Client: The target is a TonB-dependent receptor from Bacteroidia: MRTFLIATIAMMLTISASATEKEKNTTVSESESSSVMVISGTITDSLTGEPLAGVEVQIEGAGVKSYTNFDGNFTFKDLTPGEYKLVTSYISYDKATEPLILNERETKVKIELENSK

The starting minibinder is: DDDDDEEDLKELEEILEHNLDFLSQILEEIRAALNKASAGQRAAVAAKFASPRSVRALRRFLARNFRERQRILERYLSQ

A model of the two together, with the target as the first chain:
Amino acid sequence: MRTFLIATIAMMLTISASATEKEKNTTVSESESSSVMVISGTITDSLTGEPLAGVEVQIEGAGVKSYTNFDGNFTFKDLTPGEYKLVTSYISYDKATEPLILNERETKVKIELENSK
Amino acid sequence: DDDDDEEDLKELEEILEHNLDFLSQILEEIRAALNKASAGQRAAVAAKFASPRSVRALRRFLARNFRERQRILERYLSQ
Repeated sequence: MRTFLIATIAMMLTISASATEKEKNTTVSESESSSVMVISGTITDSLTGEPLAGVEVQIEGAGVKSYTNFDGNFTFKDLTPGEYKLVTSYISYDKATEPLILNERETKVKIELENSK
Repeated sequence: DDDDDEEDLKELEEILEHNLDFLSQILEEIRAALNKASAGQRAAVAAKFASPRSVRALRRFLARNFRERQRILERYLSQ
């Protein structure tokens, strides 16, 4: 009965356990070339303030999608500097467009959605 | 018989696709987190995704989507 779950965990364990004692191939205190920008944010109901899970967020300029998690948070990584528009889509809510300018490594945004009725 | 029915069916399809894409993303986030976790950290990662808070959020999401699907279906069947 639990053979499928155990098999899945065992497969992950075999790969991870073999690599647990890894040499320090990664530099820890050297400067890294940080390459890309991150957008993160929170989406809530405008009336109740409730975090909304499962909201589709699409970046119009970059052609990528993400969905809010159970805390109402979303993240886009590996973005270049520039201007973007976030377009939200959620069942029973009005779409929202949020213009953003990415000029820092991380940009945080708060979006409030209005229920369509 | 055409335009209204087609729009309702398309709306139902979009809801289903949205749900599947969201759930797929959640599952991928869990898979990625477990792959990154050491053997000692896997239980903590799993507990995060099975927390009462996460379960409530998922139930609210599904309930909202179920109500909307029922609304569209009732409209479709009444015509």

Consultant: All structures and outcomes here come from computation, not experiment.

Client: With R53M and E68K, would the binder be expected to hold the target more firmly?

Consultant: No, less firmly. In the starting binder, Arg53 grazes target Asp71 and Glu68 rests against target Ile91. The variant cannot be placed reliably, and neither substitution can be blamed alone.

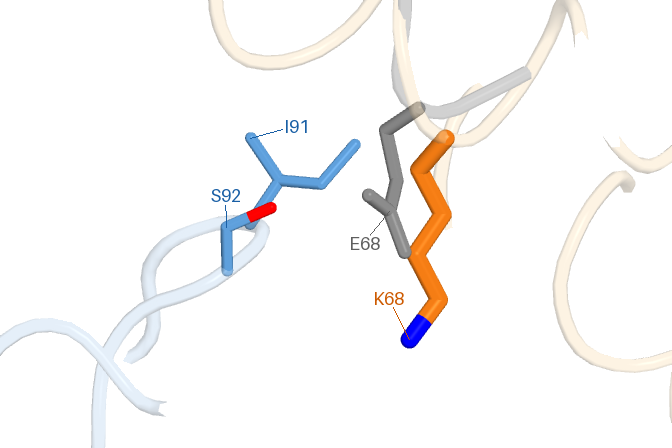
E68K near target Ile91 and Ser92, with the old side chain gray, the new one orange and target residues blue. Here and below, any dashes link polar atoms that lie close in one sampled model; the discussion ignores those that don't recur across predictions.

Client: Are R53K and N65L likely to reinforce the interaction?

Consultant: No, they likely undermine it. Both alter the binder's third helix, where Arg53 brushes target Asp71 and Asn65 meets target Ile91. Lysine keeps the positive charge, but without a dependable model the new contacts are unknown.

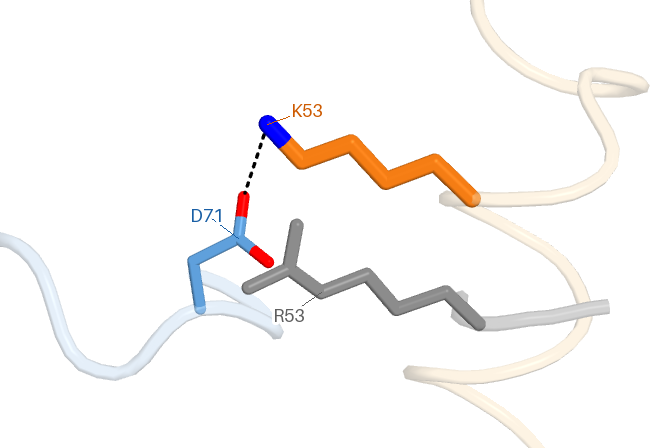
R53K beside target Asp71.

Client: Is predicted binding enhanced by D21F, L58P and N65F?

Consultant: No, it is greatly diminished, with no trustworthy placement. Binder Asp21 normally hydrogen-bonds to target Tyr67, while Leu58 and Asn65 touch target Phe70 and Ile91. Proline may disrupt the third helix, though this design does not isolate it.

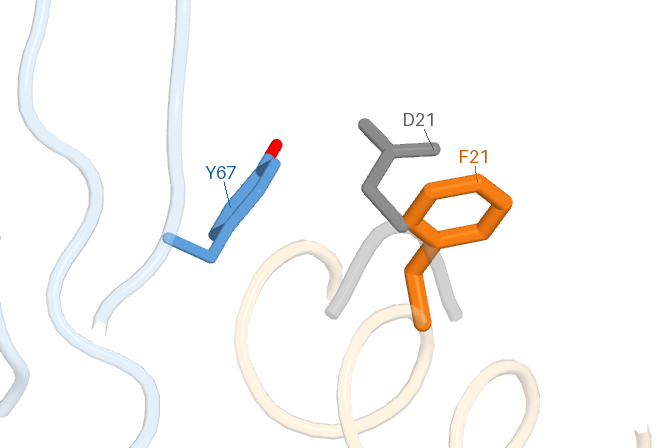
D21F beside target Tyr67.

Client: Would I26M, R42F and R60K give a firmer modelled hold?

Consultant: No, about the same, so the starting design remains the incumbent. Binder Met26 keeps isoleucine's contact with target Phe70 and adds Asn69, while position 42 stays off the interface. Lys60 retains the salt bridge to target Glu50 without arginine's packing, and binder Arg64 loses its own bridge to that glutamate.

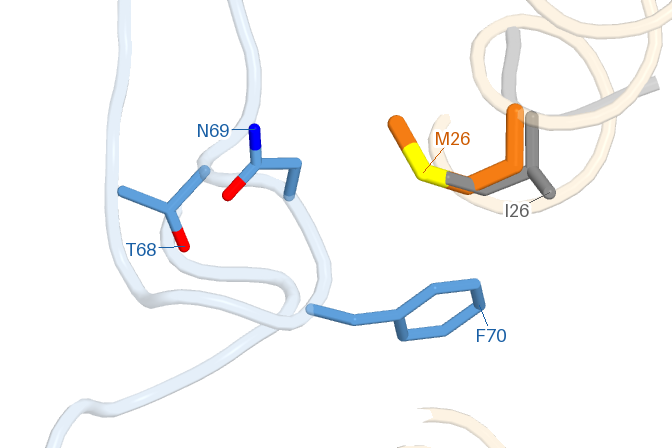
I26M with target Thr68, Asn69 and Phe70.

Client: Is the interaction likely to be reinforced by I15L and I30Y?

Consultant: Yes, likely reinforced, and this becomes the incumbent. Binder Leu15 lies against target Ile91 as isoleucine does, and neither residue at position 30 makes a lasting target contact. The binder shifts, but the contacts do not reveal which substitution helps.

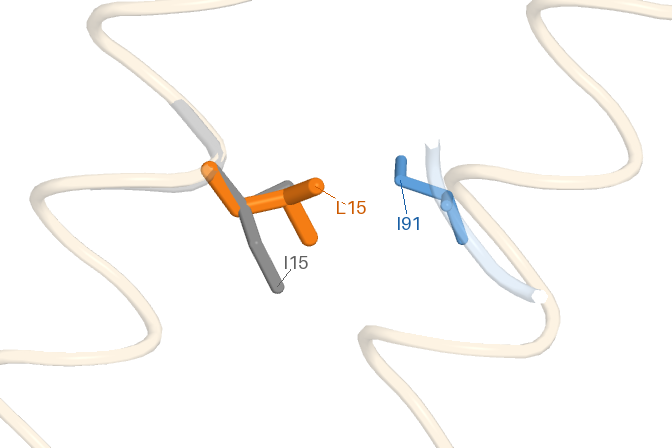
I15L beside target Ile91.

Client: Does K48M enhance predicted binding?

Consultant: No, it falls sharply. Lys48, in the binder's second helix, only skims target Asp71, and the methionine variant has no reliable placement. Losing a positive charge near an acid could matter, but so faint a contact hardly explains so large a drop.

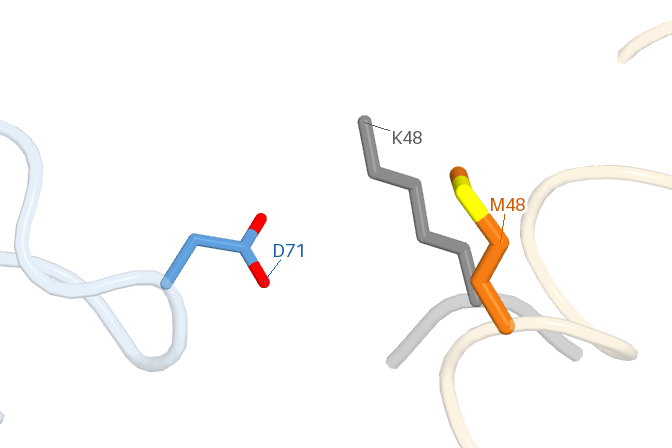
K48M near target Asp71.

Client: Would the binder be expected to grip more firmly with F22W?

Consultant: No, less firmly. Binder Phe22 nestles among target Ala53, Gly54, Tyr67 and Phe70. Tryptophan yields no convincing bound arrangement, perhaps because its larger ring does not fit that space.

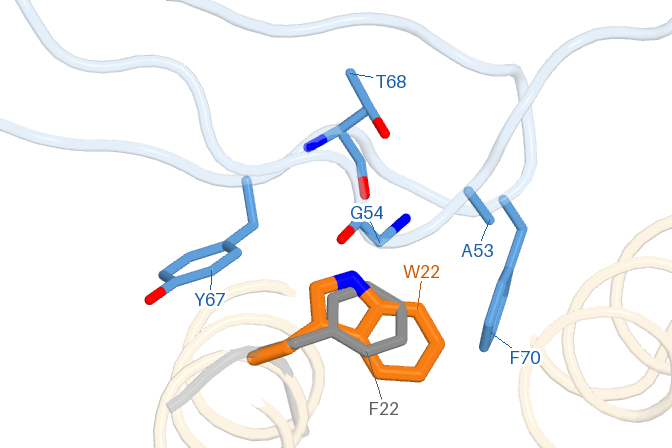
F22W among target Ala53, Gly54, Tyr67, Thr68 and Phe70.

Client: Are L16F, E29S and E68Q likely to strengthen the interaction?

Consultant: No, they likely leave it as is, and the incumbent stays. Binder position 16 makes no stable contact either way, and Ser29 gives up a marginal one with target Asn69. Gln68 meets target Ile91 as glutamate does, suggesting that this contact needs no negative charge.

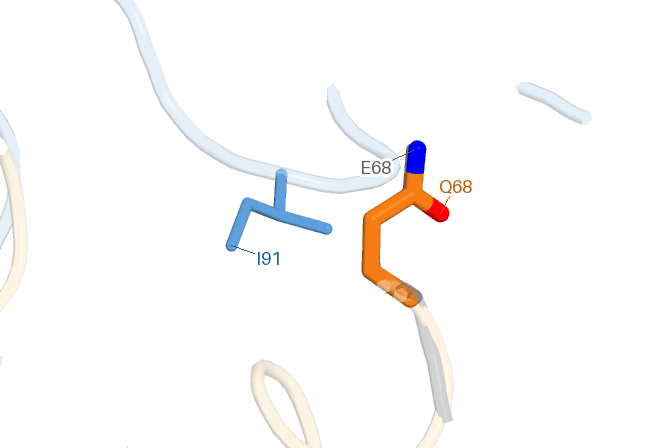
E68Q beside target Ile91.

Client: Is computed binding enhanced by S54N?

Consultant: Yes, enhanced, and the substitution is carried forward. Serine and asparagine both lie against target Phe70, but the binder moves and its Phe22 loses contact with that ring. The longer, flat-ended amide side chain may suit the aromatic surface better.

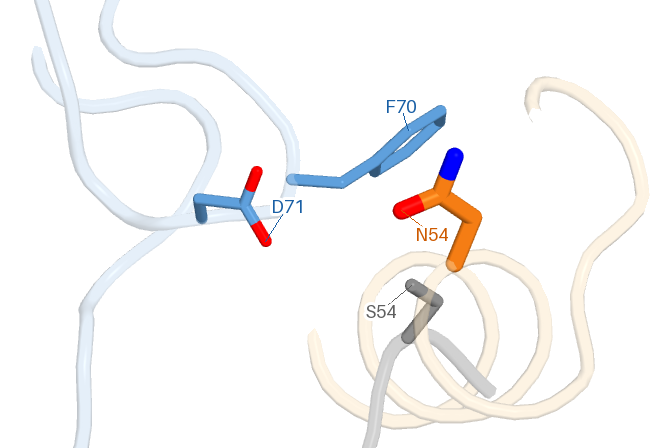
S54N with target Phe70 and Asp71.

Client: Would L9F make the predicted hold firmer?

Consultant: No, less firm. Neither leucine nor phenylalanine at binder position 9 steadily touches the target. The binder repositions, but the contacts leave the loss unexplained.

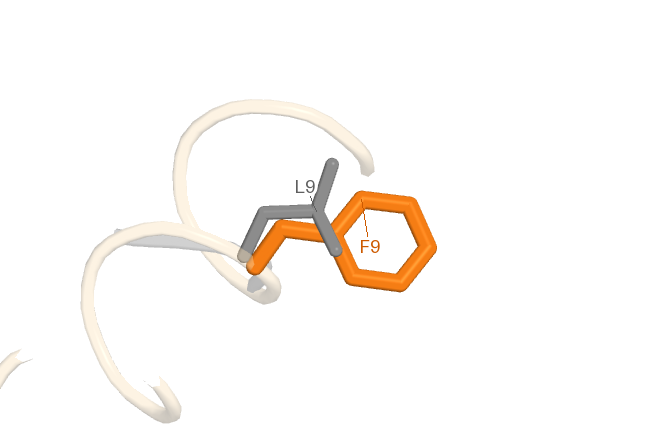
L9F, with no target residue close enough to draw.

Client: Is H18A likely to reinforce the interaction?

Consultant: No, it likely undermines it. Binder His18 hydrogen-bonds to the backbone of target Gly54 and presses against Glu56 and Tyr67. Alanine's methyl group cannot make that bond and scarcely reaches Tyr67, and binder Phe61 also parts from target Tyr90. Histidine probably anchors the first helix here.

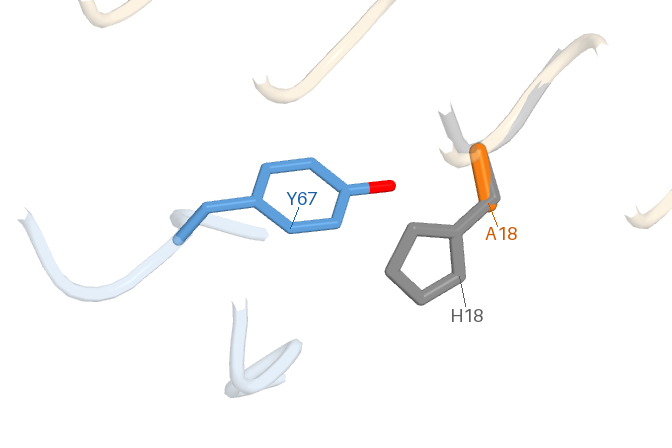
H18A beside target Tyr67.

Client: Does the variant with L20S and F22L show enhanced binding in the predictions?

Consultant: No, greatly diminished binding, with no credible placement. Binder Leu20 has no steady partner on the target, whereas Phe22 contacts target Ala53, Gly54 and Tyr67. Together with F22W, this suggests that phenylalanine's shape matters, although serine could also destabilize the helix.

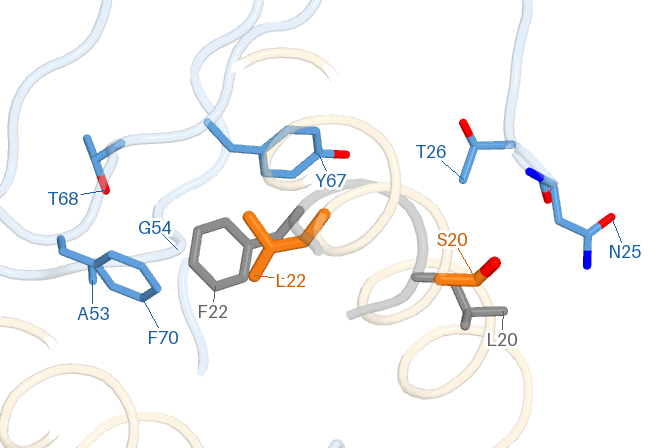
F22L and L20S, with target residues including Ala53, Gly54, Tyr67 and Phe70.

Client: With N65V, would the modelled binder hold on more firmly?

Consultant: Yes, more firmly, giving a new incumbent. Binder Val65 keeps asparagine's contact with target Ile91, though binder His18 slips away from target Glu56. A compact nonpolar group plausibly suits isoleucine better than an amide does. The larger leucine and phenylalanine appear here only alongside other substitutions, so those losses do not establish a size limit.

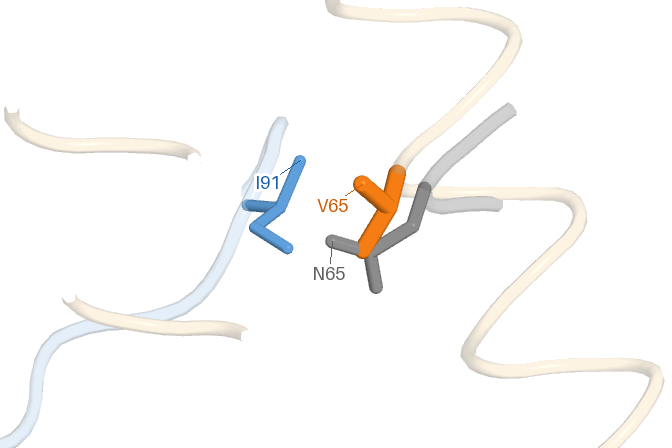
N65V beside target Ile91.

Client: Is the interaction likely to be reinforced by N54V?

Consultant: No, likely undermined, and badly. Binder Val54 still touches target Phe70, and binder Phe22 even regains that ring, so the contacts alone do not explain it. Valine branches close to the backbone and may fit this helical site less well than the polar serine or asparagine.

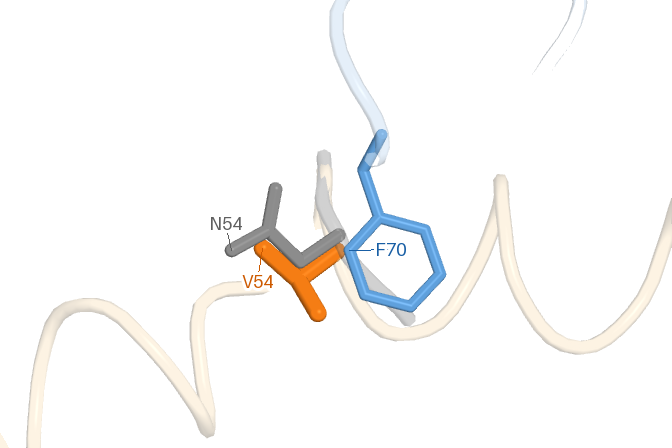
N54V beside target Phe70.

Client: Is predicted binding enhanced by E13R, D21G and E74A?

Consultant: Yes, enhanced, and all three join the incumbent. Binder Asp21 has a salt bridge to target Lys65, plus a hydrogen bond and packing with Tyr67, whereas glycine merely brushes Tyr67. Positions 13 and 74 stay off the interface. Binder His18 recovers target Glu56, while Arg60 loses packing against target Glu50. The shifted fit or the reduced negative charge might help, but no single substitution earns the credit.

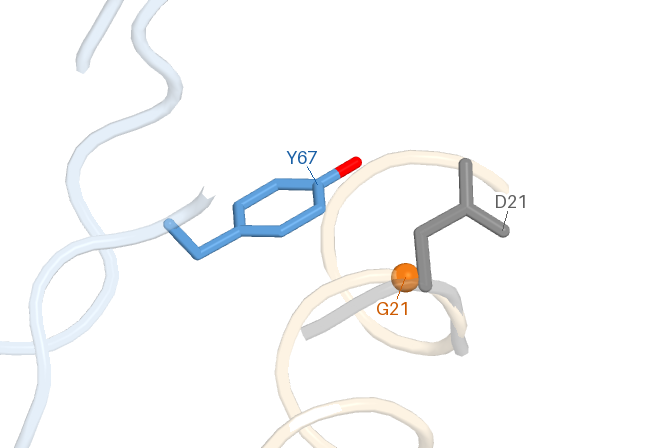
D21G beside target Tyr67.

Client: Would A43R be expected to tighten the hold?

Consultant: No, it stays about as firm, and the substitution is not kept. Neither residue at binder position 43 engages the target consistently. As the binder shifts, its Arg64 gains a hydrogen bond to target Tyr90 and its Leu23 leaves target Met12.

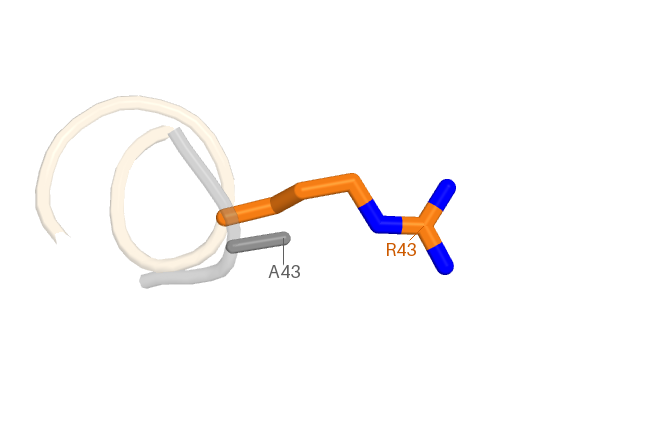
A43R, with no target residue near enough to show.

Client: Are V45I and K48D likely to reinforce the interaction?

Consultant: No, it is likely left as is, and the incumbent stands. Neither binder position has a persistent contact before or after. Binder Arg64 gains a hydrogen bond to target Tyr90, and His18 loses target Glu56. Despite the K48M result, a positive charge at position 48 appears dispensable in this background.

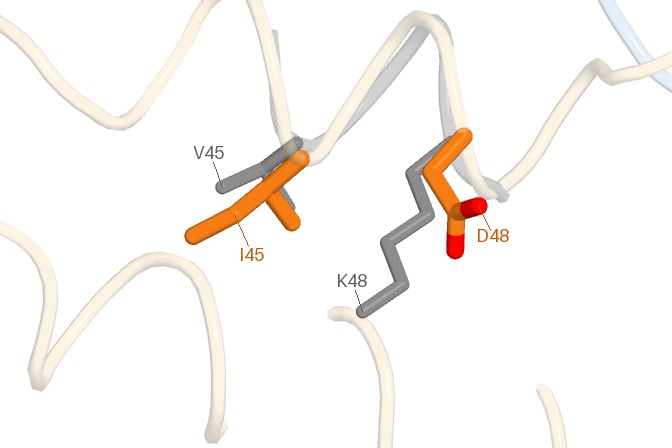
V45I and K48D, with no target residue within drawing range.

Client: Do Q41E and E68R enhance computed binding?

Consultant: No, it is essentially unaltered, so neither is retained. Binder position 41 remains outside the interface, and Arg68 keeps glutamate's contact with target Ile91 despite the reversed charge, probably through its hydrocarbon stem. Binder Gln25 loses a hydrogen bond to target Ser66.

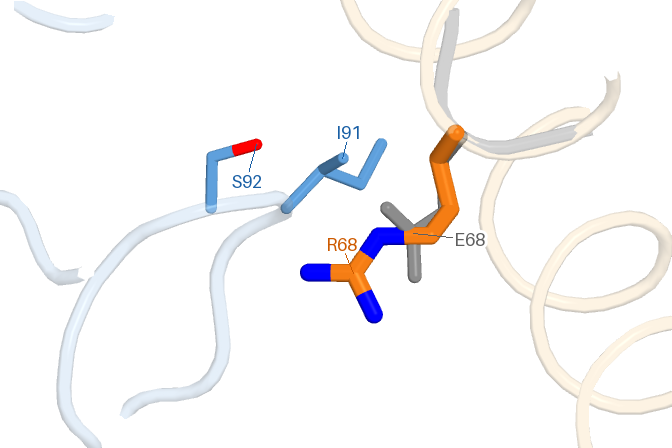
E68R near target Ile91 and Ser92.

Client: Would E29D, V45I and K48D give a firmer predicted grip?

Consultant: No, about as firm as before, and the incumbent stays. The binder's shorter Asp29 loses glutamate's faint contact with target Asn69, positions 45 and 48 still lack steady partners, and binder Leu23 separates from target Met12.

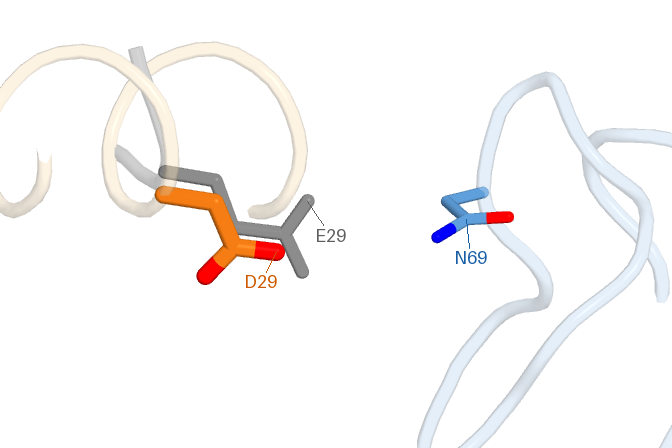
E29D near target Asn69.

Client: Which design is best overall?

Consultant: The one carrying E13R, I15L, D21G, I30Y, S54N, N65V and E74A. It is predicted to bind far better than the start, with a confidently modelled interface: DDDDDEEDLKELRELLEHNLGFLSQILEEYRAALNKASAGQRAAVAAKFASPRNVRALRRFLARVFRERQRILARYLSQ

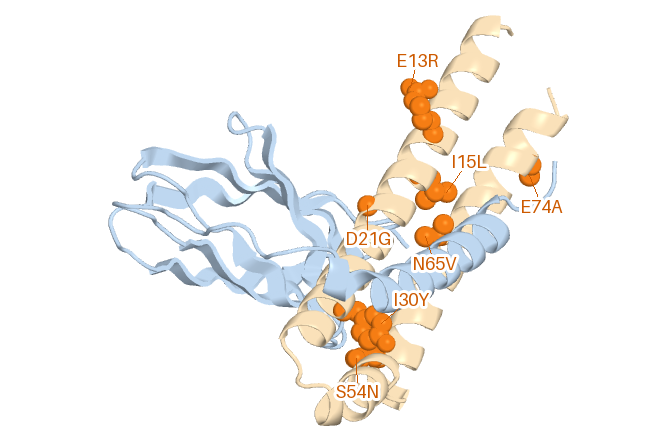
The final complex, with the target pale blue, the binder pale orange and side chains that differ from the start as orange spheres.

Client: What does this target want from a binder?

Consultant: The predictions favor covering its aromatic and nonpolar residues, mainly with the first and third helices. On the first, they favor His18 for bonding to the backbone of target Gly54, and Phe22 for fitting among target Ala53, Gly54, Tyr67 and Phe70. Binder Gln25 adds hydrogen bonds to the target strand at Ser66 and Tyr67.

Target Phe70 is also surrounded by binder Ile26, Phe49, Ala57, Leu58 and Asn54, where asparagine is preferred to serine and strongly preferred to valine. The target loop bearing Tyr90 and Ile91 meets binder Leu15, Phe61, Arg64 and Glu68, with long side chains of differing charge apparently tolerated at 68. Valine is favored over asparagine at binder position 65, although its Ile91 contact is not evident in the final model. Binder Arg53 and Arg60 supply positive partners for target Asp71 and Glu50.

The predictions argue against trimming binder His18 to alanine, resizing Phe22 and, less certainly, putting proline in the third helix. They also disfavor L9F and K48M, so a position with little target contact is not automatically free to change.